# Designing a minibinder for a Roseovarius LprI-like protein

A methionine stands out in this binding site, its flexible, oily side chain met by two helices of the starting minibinder. It belongs to the target, a lysozyme inhibitor LprI-like N-terminal domain-containing protein from Roseovarius.

Target sequence: MTRFTLFLALTFGLATAAPADTIETEVQRVDEIVAMYLDAAMKFAHEIDTITGETTAVPALEASQTAWLAYRDAQCAFLATTFAGDPGTDMAVGACKMNLGEDRARELAKFIR

Starting binder: MSVVEKLLEAYSKLSPRVQMRLGYEVSFLARILRRGASKEEVKEKLKIIEESYKAWKERNGGEEDAEDAEKFFDFLKELIE

Here is the predicted structure of the unmutated complex.
């Protein structure tokens, strides 16, 4: 409540009658979790720069997140190729992005515990 | 045991070769089960996973794995009924 991590109910507004984009929806839920942890970690990085009087922690975290996203997309794109066009490729890519996103959220959580 | 725990237990008994091929797809299935996806949605995804396995097996052989994989898919179909 007192932090900017106040979060409206994420599950509201999902269409129950049209589940055609379920893979994208599942990935988006994890992406939102990562964004929430990143926001909290940015507050910590800002506090560090305030304490030290430097402008280094915030840019370093930003660069880390950018590199992580590039890595996630590249790794899951490689995974897609190993399926050789088989059915279920999109489901596997979705799971890949969700697995890496959960790992990223765990790493970011270290700075807000 | 929950439905997800039964799924993952059955998956754990597959050969390492089949586990490596199916792991991401099974992970997705487990996630939507935890979220409470409808039985219709879960059955649709399971059908795709089974088709994916058959296409992979056709290219790669692995007849020694086929009986266990068939039992796995039969079990999953019953589990989500």
């Amino acid at each position: 409540m007192t932090r900017f991590t106040l979060f409206l109910a994420l599950t509201f507004g999902l269409a129950t009658a049209a589940p055609a984009d379920t893979i994208e929806t599942e990935v988006q839920r994890v992406d939102e979790i990562v964004a929430m942890y990143l926001d909290a970690a940015m507050k910590f990085a800002h506090e560090i720069d305030t304490i030290t009087g430097e402008t280094t922690a915030v840019p370093a975290l930003e660069a880390s997140q950018t590199a992580w996203l590039a890595y996630r997309d590249a790794q899951c794109a490689f995974l897609a190729t190993t399926f050789a066009g088989d059915p279920g490729t999109d489901m596997a890519v979705g799971a890949c992005k969700m697995n890496l996103g959960e790992d990223r959220a765990r790493e970011l959580a270290k700075f807000i515990r | 045991m929950s439905v997800v725990e039964k799924l993952l237990e059955a998956y754990s008994k597959l050969s390492p070769r089949v586990q490596m091929r199916l792991g991401y797809e099974v992970s997705f299935l487990a996630r939507i089960l935890r979220r409470g996806a409808s039985k219709e949605e879960v059955k649709e995804k399971l059908k795709i996973i089974e088709e994916s396995y058959k296409a992979w097996k056709e290219r790669n052989g692995g007849e020694e794995d086929a009986e266990d994989a068939e039992k796995f898919f039969d079990f999953l179909k019953e589990l989500i009924e």

That methionine is target M91, and binder helices 2 and 3 cover the surrounding helices and loop. All structures and binding outcomes here are computed, not measured. Each round tests a replacement against the baseline, the best design so far.

## Round 1: F28I

Would F28I disrupt binding to the target?

Prediction: Yes, severely. Binder F28, on helix 2, lies against target I23, E26, M91 and M98. The variant cannot be placed reliably, so perhaps the smaller, branched isoleucine cannot cover this largely nonpolar patch.

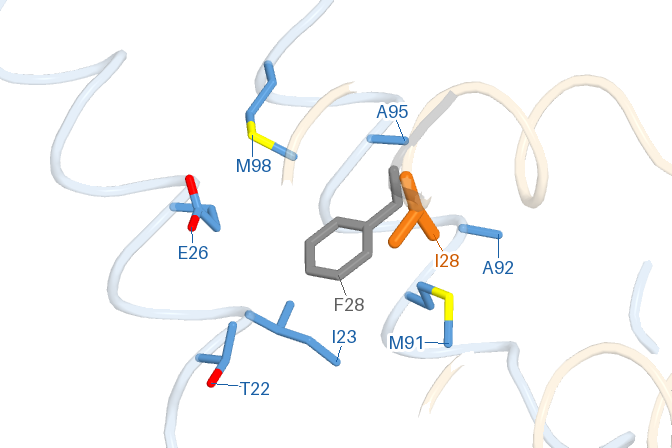
F28I overlaid on the earlier pose, with the old side chain gray, the new one orange and target residues, including I23, M91 and M98, blue. These views use one predicted model apiece and draw its polar contacts as dashes; some don't hold up in repeat predictions, and the text doesn't count them.

## Round 2: R59N

Does R59N gain or lose affinity against the baseline?

Prediction: It loses much of its affinity. Binder R59, on helix 3, forms a salt bridge with target D86. Short, neutral asparagine cannot reproduce that pairing, which may be why no convincing complex emerges.

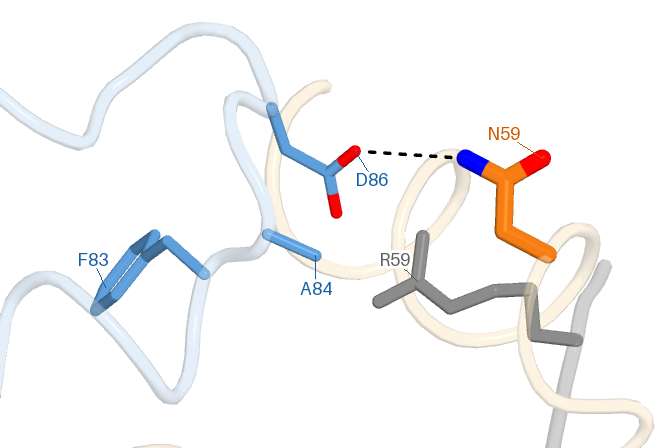
R59N beside target F83, A84 and D86.

## Round 3: A37L

Would swapping in A37L improve our hit?

Prediction: Yes, an improvement. Binder loop residue A37 has no consistent partner, whereas leucine grazes target T22 and E26. Binder F28 gains target T22 and binder K45 gains I23, while binder I32 loses E26. The benefit may be partly indirect. A37L joins the baseline.

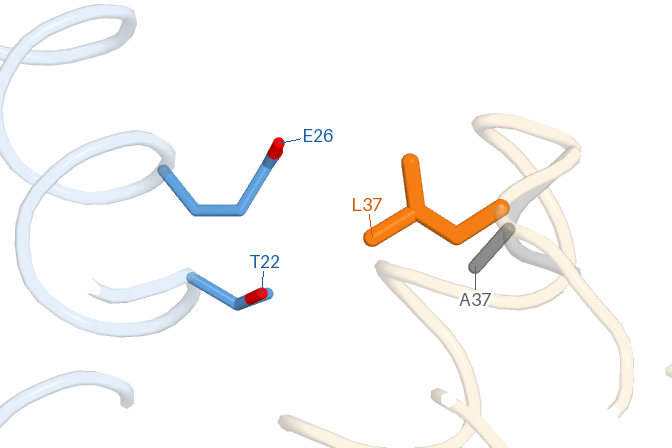
A37L with target T22 and E26.

## Round 4: R31N

Would R31N disrupt binding?

Prediction: Yes, badly. Binder R31, on helix 2, rests on target M98, hydrogen-bonds to N99 and pairs with negatively charged E102. Asparagine instead hydrogen-bonds to target Y37 in a shifted pose, apparently a poor exchange.

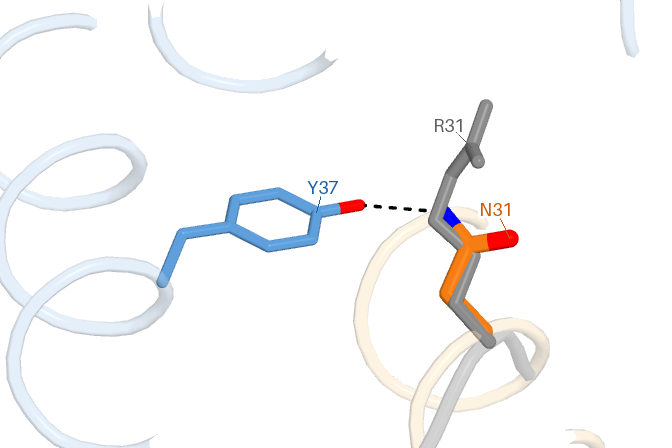
R31N near target Y37, with the old binder overlaid on the new pose.

## Round 5: R21Y

Does R21Y raise or lower affinity?

Prediction: Affinity falls sharply. Binder R21, on helix 2, leans on target F83 and forms a salt bridge with D86. Tyrosine finds no lasting contact, suggesting that a ring cannot replace arginine's flexible reach and charge.

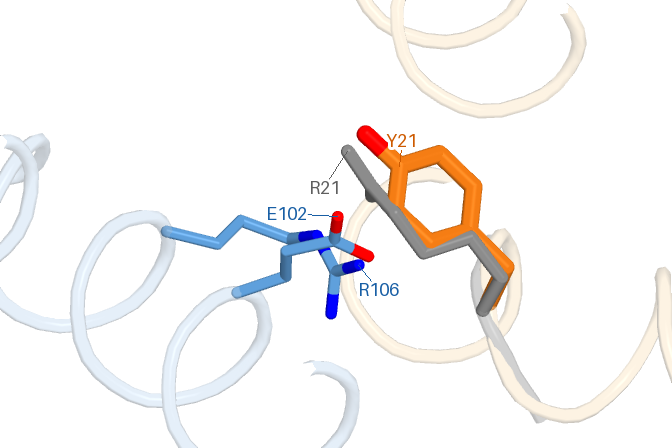
R21Y with target E102 and R106, the old binder superimposed on the new pose.

## Round 6: A55V

Would adopting A55V improve the design?

Prediction: No, it is a lateral change. On binder helix 3, alanine touches target D86, while valine touches neighboring P87. One small loop contact seems as good as the other, and the baseline keeps alanine.

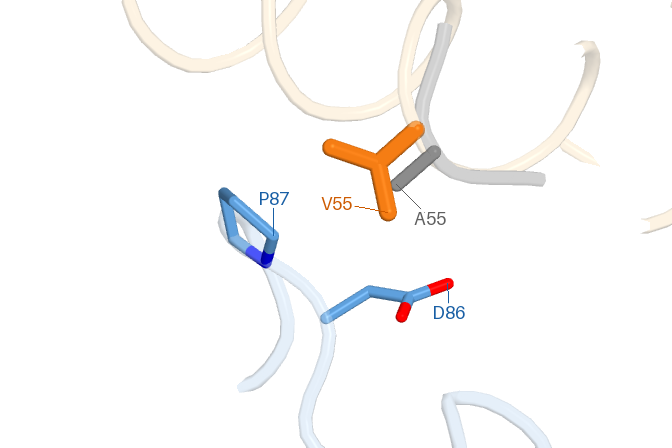
A55V beside target D86 and P87.

## Round 7: R31Y

Would R31Y impair binding?

Prediction: Yes, greatly. Tyrosine keeps target M98, reaches E26 and V30, and hydrogen-bonds to R29, but arginine's links to N99 and E102 vanish, along with some packing elsewhere. Together with R31N, this suggests those polar links are hard to replace.

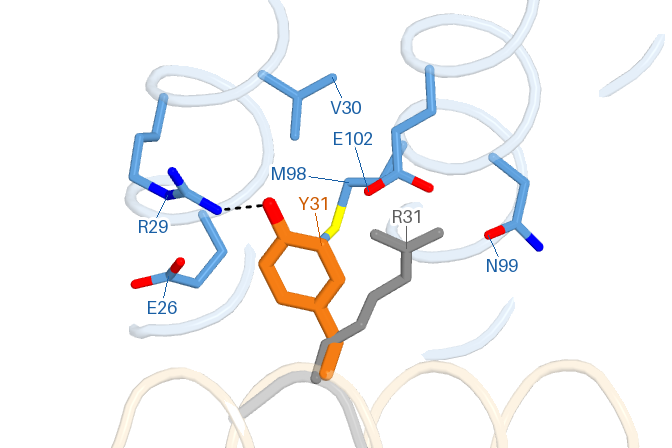
R31Y among target E26, R29, V30, M98, N99 and E102.

## Round 8: R35M

Does R35M gain or lose affinity?

Prediction: It loses heavily. Binder R35, on helix 2, forms a salt bridge with target E26 while lying against positively charged R29. Methionine only brushes both. The salt bridge appears to outweigh any relief from repulsion.

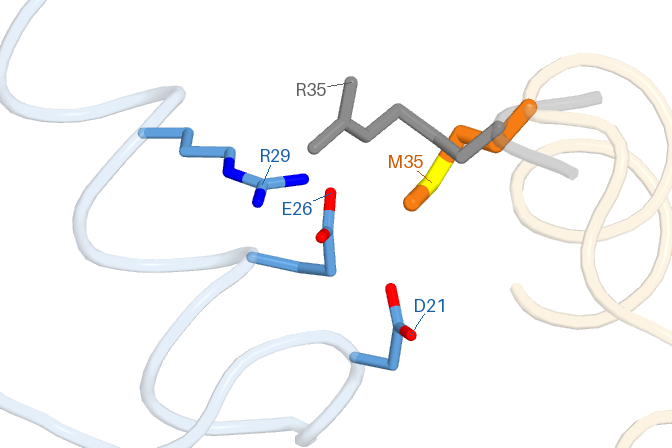
R35M with target D21, E26 and R29.

## Round 9: F28M

Would switching to F28M improve our hit?

Prediction: No, a major setback. Binder F28 now spans target T22, I23, E26, M91 and M98. With methionine, the binder's placement is uncertain. Isoleucine also fares poorly, so hydrophobicity without the broad, rigid ring seems insufficient.

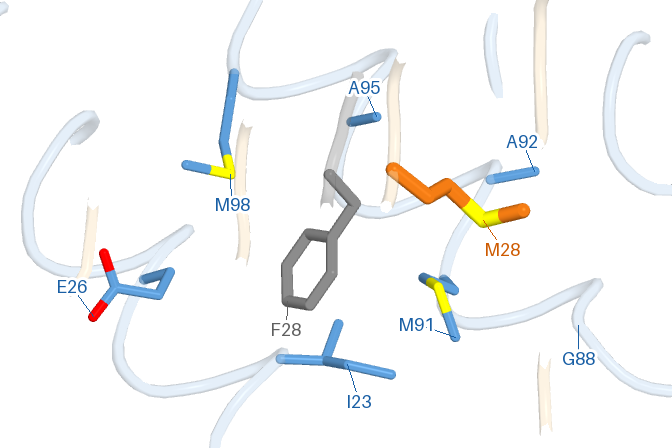
F28M overlaid on the earlier pose, near target residues including I23, E26, M91 and M98.

## Round 10: E25L

Would E25L disrupt binding?

Prediction: No, it enhances binding. Binder E25, on helix 2, meets target F83, G88 and A92 without a charge partner. Leucine keeps these contacts and adds M91, probably suiting the nonpolar surface better. Binder R21 gains packing against target D86, and binder K45 against T22, while binder I48 loses P87. E25L joins A37L in the baseline.

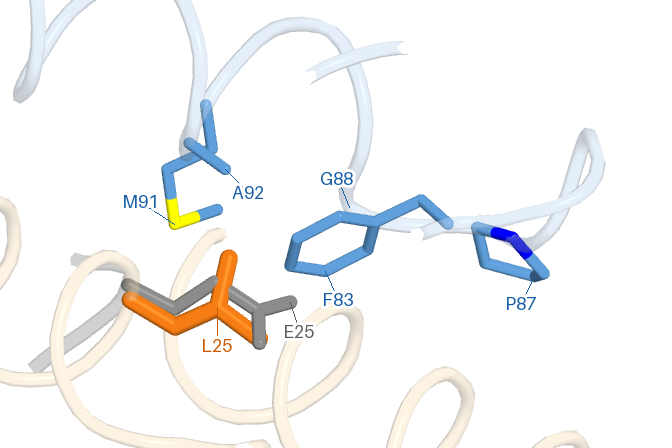
E25L among target F83, P87, G88, M91 and A92.

## Round 11: Y53R

Does Y53R strengthen or weaken binding?

Prediction: It weakens binding drastically. Binder Y53, on helix 3, has no persistent target partner, yet the variant lacks a trustworthy pose. The contacts do not explain this; tyrosine may support the binder's own fold.

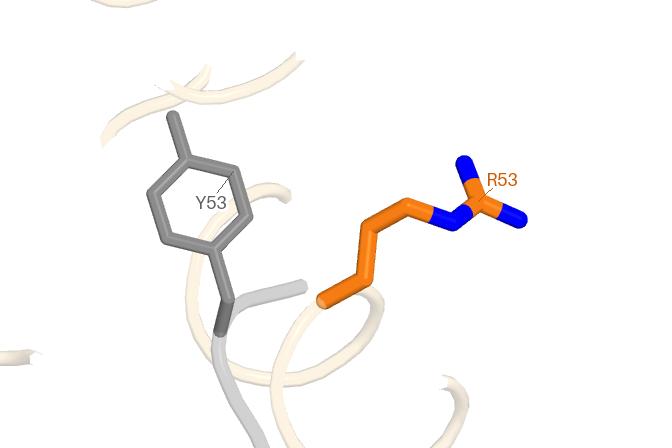
Y53R overlaid on the earlier pose, with no target residue close enough to draw.

## Round 12: S52F

Would S52F improve on the baseline?

Prediction: No, a large step back. Binder S52, on helix 3, hydrogen-bonds to the backbone of target P87. Phenylalanine trades that bond for contact with F83 and D86, while binder R21 loses both partners, salt bridge included. The ring plausibly crowds it out.

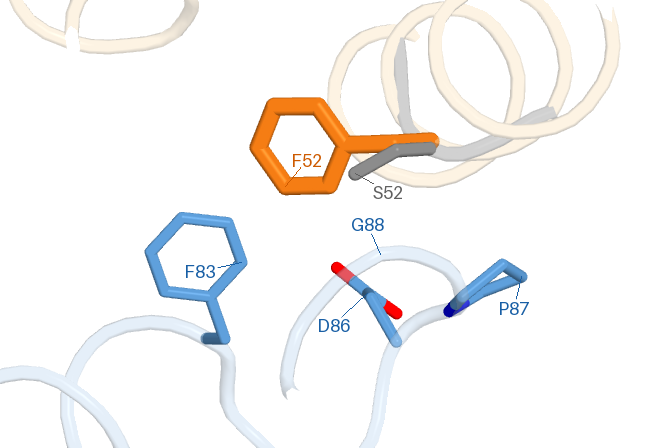
S52F beside target F83, D86, P87 and G88.

## Round 13: F28K

Would F28K disrupt binding?

Prediction: Yes, profoundly. No dependable complex emerges. Lysine removes the binder's ring, as the other replacements here do, and its charge probably sits poorly near target I23, M91 and M98.

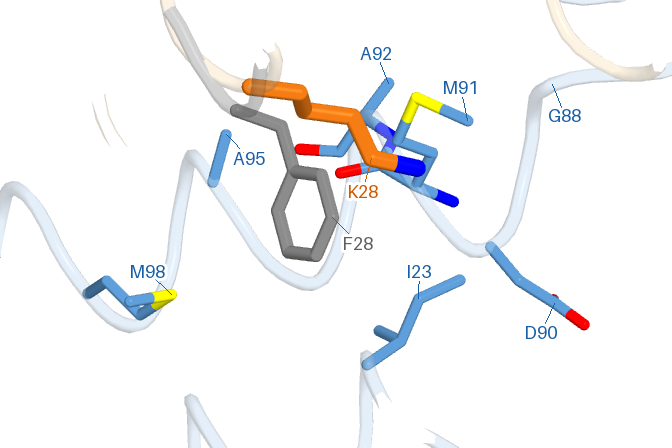
F28K overlaid on the earlier pose, near target residues including I23, D90, M91 and M98.

## Round 14: E63P

Does E63P gain or lose affinity?

Prediction: Neither; affinity is roughly conserved. This position on binder helix 4 makes no regular target contact with either residue. Proline often disturbs helices but seems tolerated here. The baseline keeps glutamate.

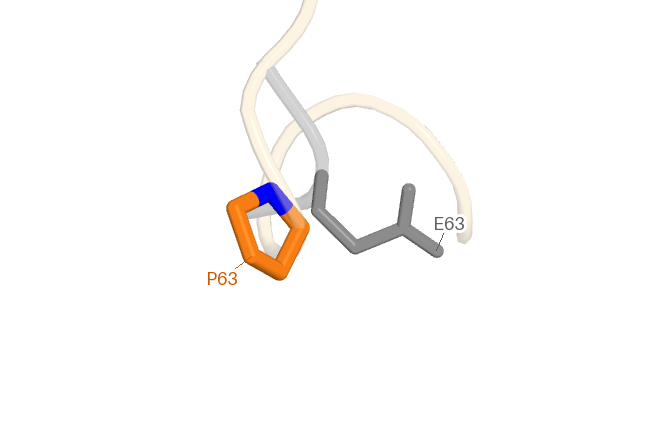
E63P, with no target residue near enough to show.

## Round 15: R59Y

Would swapping in R59Y improve our hit?

Prediction: No, a severe setback. The binder gives up this arginine's salt bridge with target D86 for a glancing contact with A84. As with asparagine, the missing positive charge is a likely cause.

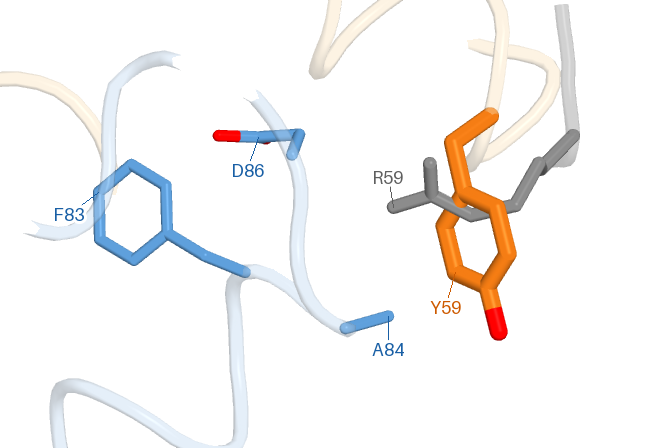
R59Y with target F83, A84 and D86.

## Round 16: E41K

Would E41K disrupt binding?

Prediction: No, binding looks essentially undisturbed. Binder E41, on helix 3, hydrogen-bonds to target T22, which lysine merely skims. That bond appears dispensable, though new packing between binder R35 and target E26 may compensate. The baseline stays unchanged.

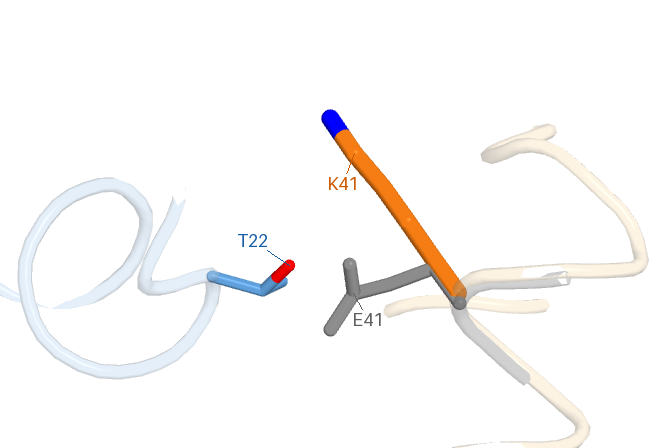
E41K beside target T22.

## The design with A37L and E25L

The best design carries A37L and E25L. It has a confidently modelled interface and is predicted to bind far better than the start.

Final binder: MSVVEKLLEAYSKLSPRVQMRLGYLVSFLARILRRGLSKEEVKEKLKIIEESYKAWKERNGGEEDAEDAEKFFDFLKELIE

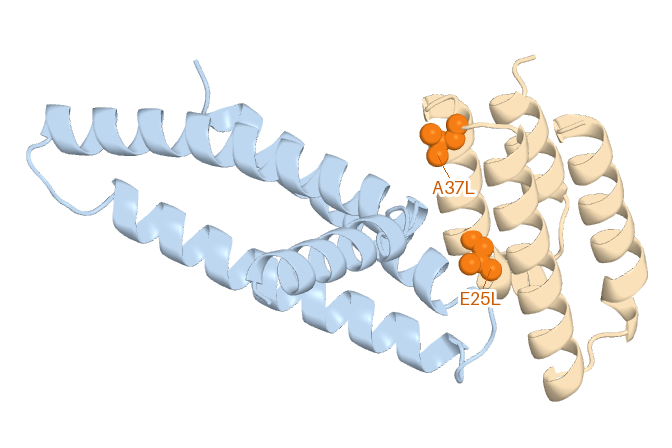
The final complex, with the target pale blue, the binder pale orange and the changed side chains, L25 and L37, as orange spheres.

## What this target wants

The predictions favor a nonpolar center: phenylalanine at binder position 28 against target I23, M91 and M98, and leucine at 25 against target F83, M91 and A92. Leucine also helps at binder loop position 37. Binder Y24, K45, I48 and I49 add packing, though no round tests them.

Around that center, they favor binder arginines: R21 and R59 for target D86, R31 for target N99 and E102, and R35 for target E26. Binder position 52 appears to suit a small hydrogen-bond donor such as serine, while A55V, E63P and E41K make little predicted difference.

They argue against replacing the binder's F28 ring, neutralizing those arginines, adding a bulky ring at 52, or assuming that a residue without target contacts, such as Y53, is free to change.